# Nanobody design against rice ERV1

The target is the ERV/ALR sulfhydryl oxidase domain of ERV1 from Oryza sativa subsp. japonica, an FAD-linked enzyme that forms disulfide bonds. The site is a mostly helical surface with adjoining loops, and the binder is a 123-residue nanobody (VHH).

Target sequence: APLTKEEVGRATWMLLHTIAAQFPDEPTRQQRRDARELMAIISRLYPCKECAEHFKEVLKANPVQAGSQAEFSQWLCYVHNVVNRSLGKPIFPCQRVNARW

Starting binder: QLQLVETGGGLVKPGGSLRLSCVVSGFTISNSIMAWVRQAPGKELEWVSTIFVSSGRKYYEDSVRGRFTISTDNAKNTLYLQMSSLKPEDTAVYYCAREGGYPYGNYNGLGPWGQGTQVTVSS

Here is the predicted structure of the unmutated complex.
């Protein structure tokens, strides 16, 4: 059966946080570009138009920060919480992001 | 120097209305995601409402939807919260803040905020 919007969202965030947790401490220019492109592509292809448009607006106001693993993980957590606040979902404590992922 | 100054609070009876203002300096709100949060005595900060200023998209916590309206005046770099049908549970210090704002959003992607403005709803 098709996944619900909620299941797709959870899986997407799990993937993104895992990518950020394994992101290099000193990423190359290409790796930084890849992080930015990944977020942009998700915002275009996400299988919920309303969700995708919301994410585009979040990214416009909060450009991707991928200068290090720590920076990318924290930035992603901030953005995840922006989305969660808009949806009325619980906020994840960003000081604990590395322990969780 | 980022500064956010909240005003417009006061004492009102249940069912009353107030309009809060937040004058921002140090950054331009037109390209930002802006929010109102509140803190009742002895409680943690609670999110109230968010506006994506460039698009005008607005989001509200369930208990205030239909009673509160978030808005901006970009020429004055000012954020507003129009509150109506106020209830005793709306009693809190209200703060305005930027959302996201890495690295400045130290409270889980929220902040900084001003000194706040007190709203008291009581008989």
């Amino acid at each position: 059966a098709p996944l619900t919007k909620e299941e797709v969202g959870r899986a997407t965030w799990m993937l993104l946080h895992t990518i950020a947790a394994q992101f290099p401490d000193e990423p190359t220019r290409q790796q930084r570009r890849d992080a930015r492109e990944l977020m942009a592509i998700i915002s275009r292809l996400y299988p919920c138009k309303e969700c995708a448009e919301h994410f585009k607006e979040v990214l416009k106001a909060n450009p991707v920060q991928a200068g290090s693993q720590a920076e990318f993980s924290q930035w992603l957590c901030y953005v995840h919480n922006v989305v969660n606040r808009s949806l009325g979902k619980p906020i994840f404590p960003c000081q604990r992001v590395n322990a969780r992922w | 120097q980022l500064q956010l100054v909240e005003t417009g609070g006061g004492l009102v009876k249940p069912g009353g209305s107030l309009r809060l203002s937040c004058v921002v300096s140090g950054f331009t709100i037109s390209n930002s995601i802006m929010a109102w949060v509140r803190q009742a005595p002895g409680k943690e900060l609670e999110w109230v409402s968010t506006i994506f200023v460039s698009s005008g998209r607005k989001y509200y916590e369930d208990s205030v939807r239909g009673r509160f309206t978030i808005s901006t005046d970009n020429a004055k770099n000012t954020l507003y919260l129009q509150m109506s049908s106020l209830k005793p549970e709306d009693t809190a210090v209200y703060y305005c803040a930027r959302e996201g704002g890495y690295p400045y959003g130290n409270y889980n992607g929220l902040g900084p905020w001003g000194q706040g403005t007190q709203v008291t709803v009581s008989s």

All structures and binding effects here are computed, so experiments might show something different. Numbering is sequential along each chain and follows no antibody scheme. Each candidate is made from the parent, the best design so far, and compared with it.

At the start, the binder's CDR1 and CDR2 lie against the target helix carrying H54, E57, V58 and A61. CDR3 covers the helix carrying target Y78 and R85 and reaches the loops on either side.

## The aromatic patch and its surroundings

Y102H is predicted to be very unfavorable for binding. In the parent, CDR3 residue Y102 rests against target Q65, E71, Q74, W75 and Y78, while the histidine variant cannot be placed reliably on the target. A smaller, more polar ring probably fills this partly aromatic patch poorly, and the edit is dropped.

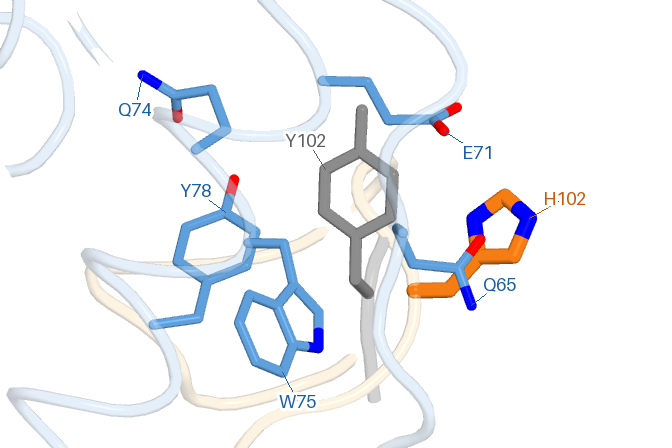
Y102H, with the old side chain in gray, the new one in orange, and target Q65, E71, Q74, W75 and Y78 in blue. Dashes in these pictures mark polar contacts in a single prediction; some don't hold up in repeat predictions, and the text doesn't count them.

If R57K + Y102F is introduced into the binder, predicted binding will probably weaken. In CDR2, K57 keeps the salt bridge that arginine makes to target E57, and binder F102 touches the same residues as the tyrosine. Other contacts shift: binder Y59 and N106 gain hydrogen bonds to target H54 and Y78, while the backbones of binder G101 and G109 lose theirs to target N62 and R85. Neither conservative edit can be singled out, and the parent stays.

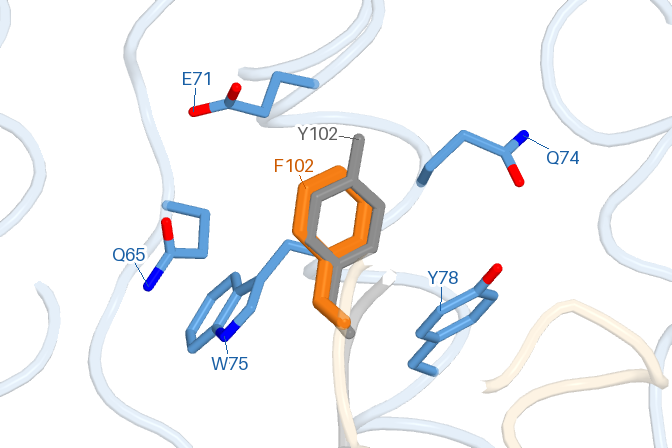
Y102F among target Q65, E71, Q74, W75 and Y78.

For the Y102K variant, we'd expect binding to be far weaker than the parent's. The model finds no convincing bound arrangement, and the edit is not kept. Although target E71 is nearby, a flexible, charged lysine seems a poor substitute for a flat ring against target W75 and Y78.

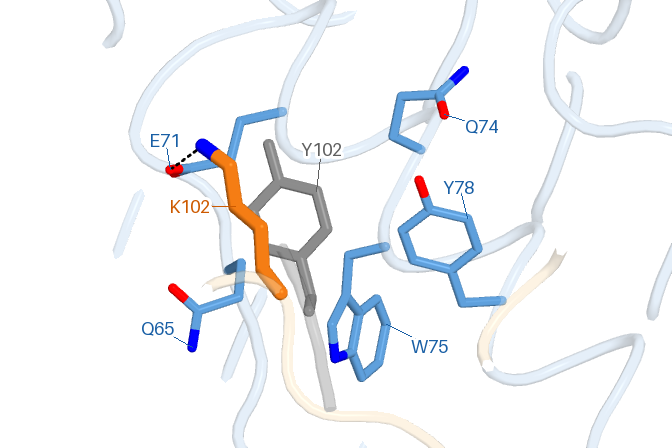
Y102K with target Q65, E71, Q74, W75 and Y78.

The predicted consequence of S55N + G109N is greatly weakened binding. In the parent, S55 in CDR2 hydrogen-bonds to target E57, and the backbone of G109 in CDR3 bonds to target R85. The candidate's placement is uncertain, and it is set aside. Asparagine could be too long at the first position or restrict the loop at the second, but the two effects are not separated.

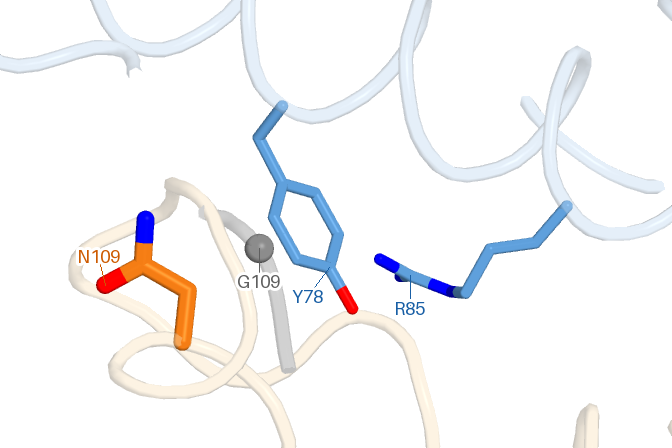
G109N beside target Y78 and R85.

With G100L + Y102H in place, modelled binding falls sharply. Binder G100 only grazes target N62, Y78 and V82, and the candidate has no dependable pose from which to read new contacts. Y102H does similar damage alone, so all that can be said of leucine is that it brings no rescue. The parent is unchanged.

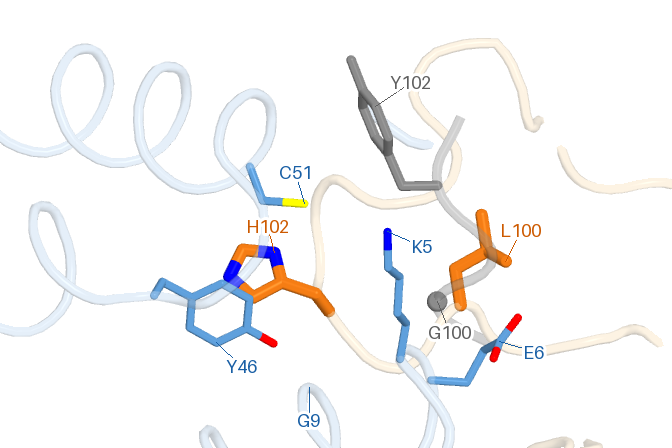
G100L + Y102H, with the old binder laid onto the new pose and target K5, E6, G9, Y46 and C51 drawn.

The Y102N + N106I variant is predicted to bind much less avidly than the parent. It trades the ring at binder position 102 for a short amide and puts a branched hydrophobe at position 106, which only brushes target Y78. No well-defined complex results, and both edits are dropped. The earlier candidates make the missing ring a plausible cause, though isoleucine may contribute.

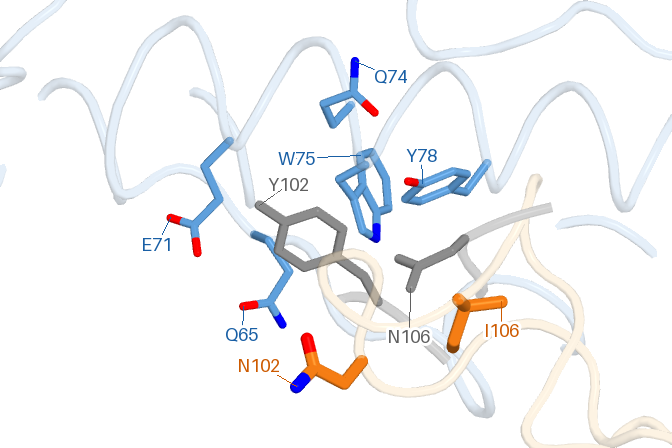
Y102N + N106I with target Q65, E71, Q74, W75 and Y78.

## The helix face at target Y78 and R85

G105M is computed to be strongly unfavorable for binding. The backbone of G105 in CDR3 hydrogen-bonds to target Y78, and with methionine the binder has no clear placement. Glycine may permit a close approach or a loop shape that a long side chain prevents, and it is retained.

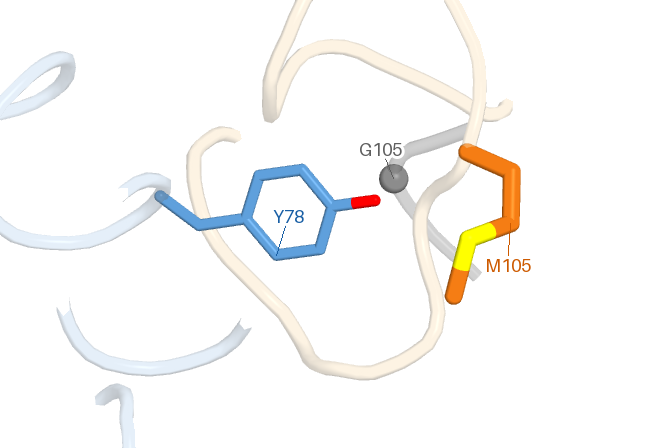
G105M near target Y78, with the old binder laid onto the new pose.

If R57N + G105M is introduced, binding is expected to weaken greatly. Neutral asparagine cannot reproduce the salt bridge from binder R57 to target E57, and the modelled complex is again unreliable. Since G105M is so damaging alone, the cost of R57N remains unknown. Neither edit is kept.

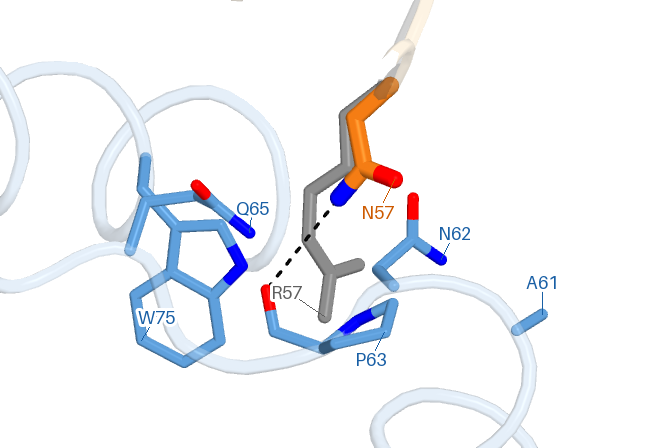
R57N, with the old binder laid onto the new pose and target A61, N62, P63, Q65 and W75 drawn.

For the L110Y variant, we'd expect far weaker binding than the parent's. L110, late in CDR3, lies against target R85, whereas the tyrosine variant settles into no trustworthy pose. The longer, rigid side chain may not fit beside that arginine, so leucine stays.

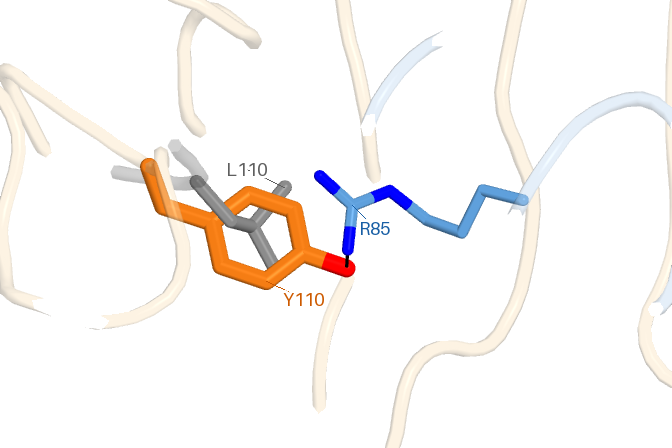
L110Y next to target R85.

## The loop at target I91 to C94 and the edge at A61

The predicted consequence of E99D + N108Y is strengthened binding. In CDR3, the shorter D99 keeps the salt bridge to target R85 but gives up glutamate's packing against it. Binder Y108 retains asparagine's contacts with target I91 and P93 and its backbone hydrogen bond to target N81. It loses the bond to the target C94 backbone, but adds packing on target F92 and a backbone bond to target R85.

Elsewhere, binder R98, N106 and Y107 gain contacts with target A61, Y78 and P93, respectively, while binder Y59, G101 and G109 lose contacts with target H54, N62 and R85. An aromatic ring plausibly suits the hydrophobic target loop, but neither edit is tested alone. Both carry forward into the new parent.

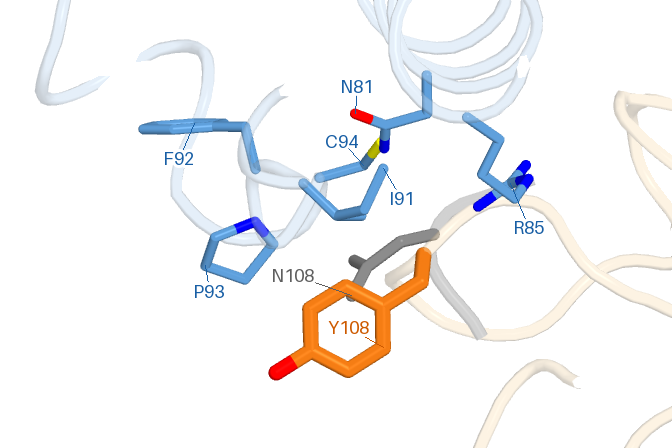
N108Y with target N81, R85, I91, F92, P93 and C94.

With S32L in place, predicted binding rises markedly. This CDR1 position only skims target A61, whether it holds serine or leucine. Binder R98 gains a hydrogen bond to target N62, which suggests an indirect effect on the loops, but the contacts do not explain so large a gain. This candidate becomes the parent.

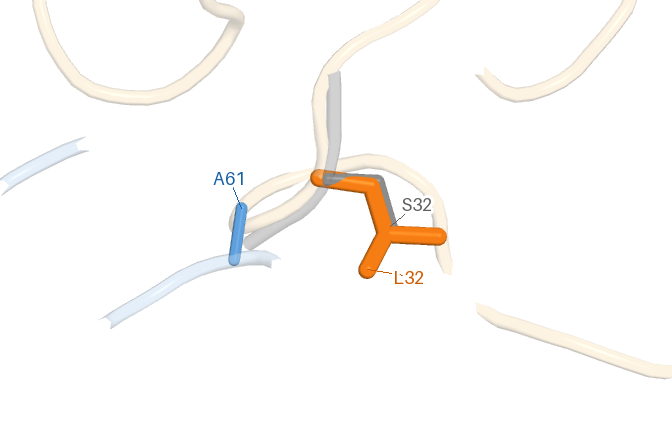
S32L beside target A61.

The Y107E variant is expected to bind slightly more avidly than the parent. E107 in CDR3 keeps the main-chain hydrogen bond with target C94 and the contact with target Q95. The tyrosine's packing on target P93 goes, as does the bond from the binder N106 backbone to target Y78. The ring thus seems dispensable, although these losses do not account for the small gain. The edit carries forward.

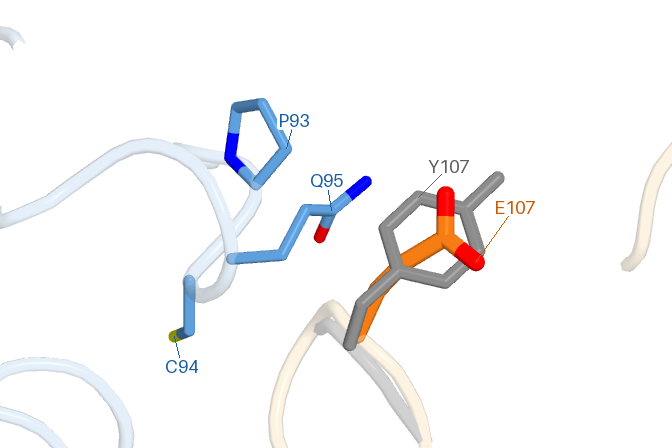
Y107E with target P93, C94 and Q95.

## Around target R85 and the neighboring loop

L110Y, now made in the updated parent, is predicted to be very unfavorable for binding. Here the tyrosine lies against target R85, as leucine does, and adds a hydrogen bond to it. Binder Y59 and D99 also gain packing on target H54 and V82, but binder R57 loses its salt bridge to target E57. Making room for the ring may shift the binder at a cost that the added contacts do not repay. The edit is dropped.

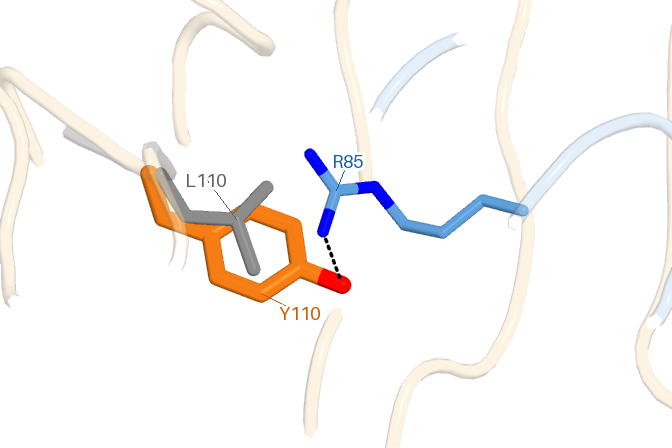
L110Y in the updated parent, beside target R85.

If L110D is introduced, modelled binding will weaken greatly. Aspartate might seem a natural partner for target R85, yet it makes no lasting contact with the target. Binder R98 and D99 lose hydrogen bonds to target N62, and binder G105 loses its bond to target Y78, though binder G101 and E107 pick up new contacts. Taken with the tyrosine results, this suggests that position 110 needs a nonpolar side chain of moderate size. The parent keeps leucine.

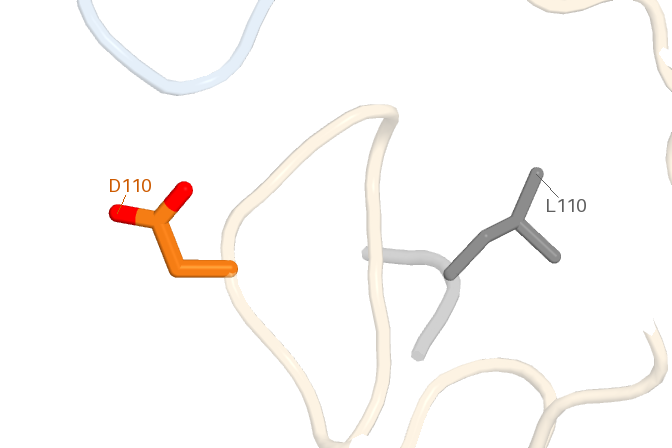
L110D, with the old binder laid onto the new pose and no target residue close enough to draw.

For the D99V variant, we'd expect binding to be much weaker than the parent's. Binder D99 forms a salt bridge with target R85 and a backbone hydrogen bond with target N62, while the valine variant has no credible placement. Loss of the charge pair is the simplest reading, although valine's branching could also distort the loop. Aspartate stays.

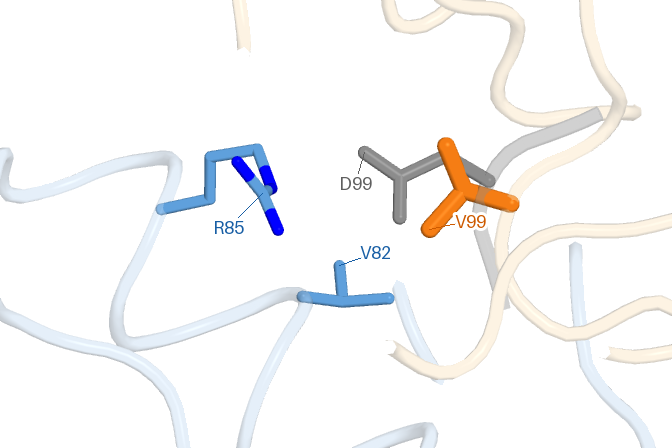
D99V with target V82 and R85.

The computed consequence of D99E + Y108D is greatly weakened binding. Binder E99 keeps the salt bridge and backbone bond and adds packing on target V82 and R85. Binder D108 keeps the backbone bonds to target N81 and R85 and still touches target I91, but no longer reaches F92 or P93. Because glutamate preserves its contacts, reduced cover of the hydrophobic loop is the likelier cause, though the edits are not separated. Neither is kept.

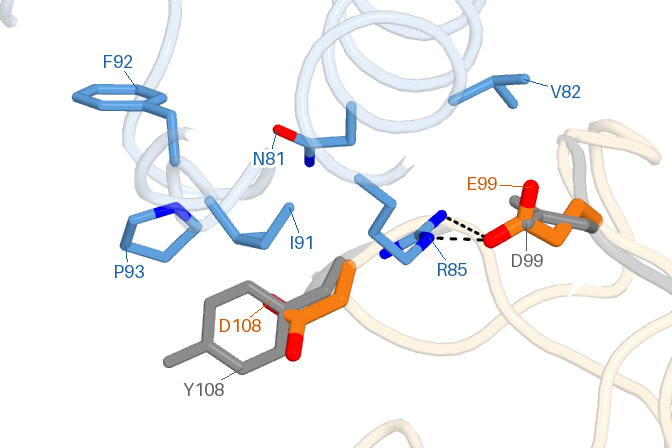
D99E + Y108D with target N81, V82, R85, I91, F92 and P93.

With E107P in place, predicted binding falls. Proline preserves the main-chain bond with target C94 and the contact with target Q95, but the backbone hydrogen bond to target Y78 moves from binder G105 to N106. Proline's constrained backbone may reshape this stretch of CDR3, and the parent stands.

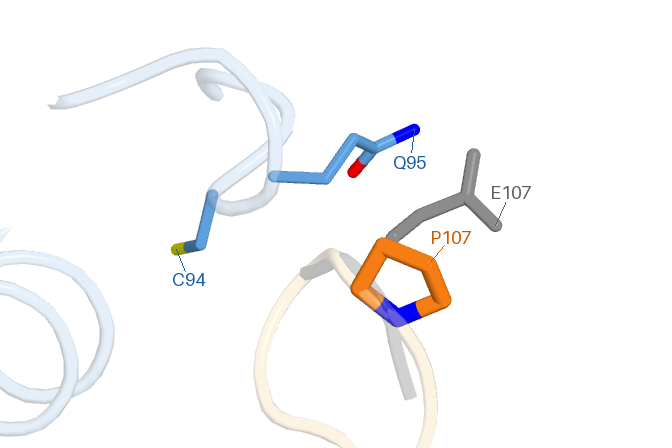
E107P beside target C94 and Q95.

## The whole interface

The best design carries S32L + E99D + Y107E + N108Y. It is predicted to bind far better than the starting binder, and its interface is modelled with confidence.

Final binder: QLQLVETGGGLVKPGGSLRLSCVVSGFTISNLIMAWVRQAPGKELEWVSTIFVSSGRKYYEDSVRGRFTISTDNAKNTLYLQMSSLKPEDTAVYYCARDGGYPYGNEYGLGPWGQGTQVTVSS

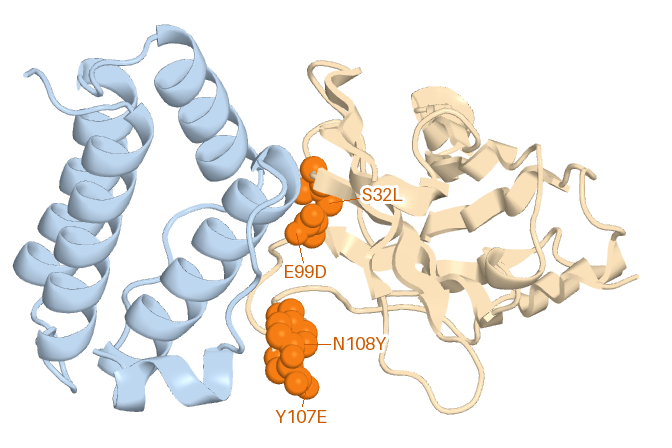
The final complex, with the target in pale blue, the binder in pale orange, and side chains that differ from the start as orange spheres.

The predictions favor an interface carried mainly by CDR3, with an aromatic residue on each of two target patches: binder Y102 against W75 and Y78, and binder Y108 against I91, F92 and P93. Support for Y108 comes only from paired edits. Target R85 is best served by an acidic side chain at binder position 99 and a leucine at 110. The predictions also favor glycine at binder position 105, whose backbone meets target Y78, and slightly prefer glutamate to tyrosine at 107.

Outside CDR3, leucine at binder position 32 is strongly favored, for reasons the contacts leave unclear. The best design also keeps I33 and F52 against the target helix around V58, and S55 and R57 as polar partners for target E57, although none of these is tested alone.

Within the binder, the predictions argue against histidine or lysine at 102, methionine at 105, valine at 99, proline at 107, and either a bulky ring or an acid at 110.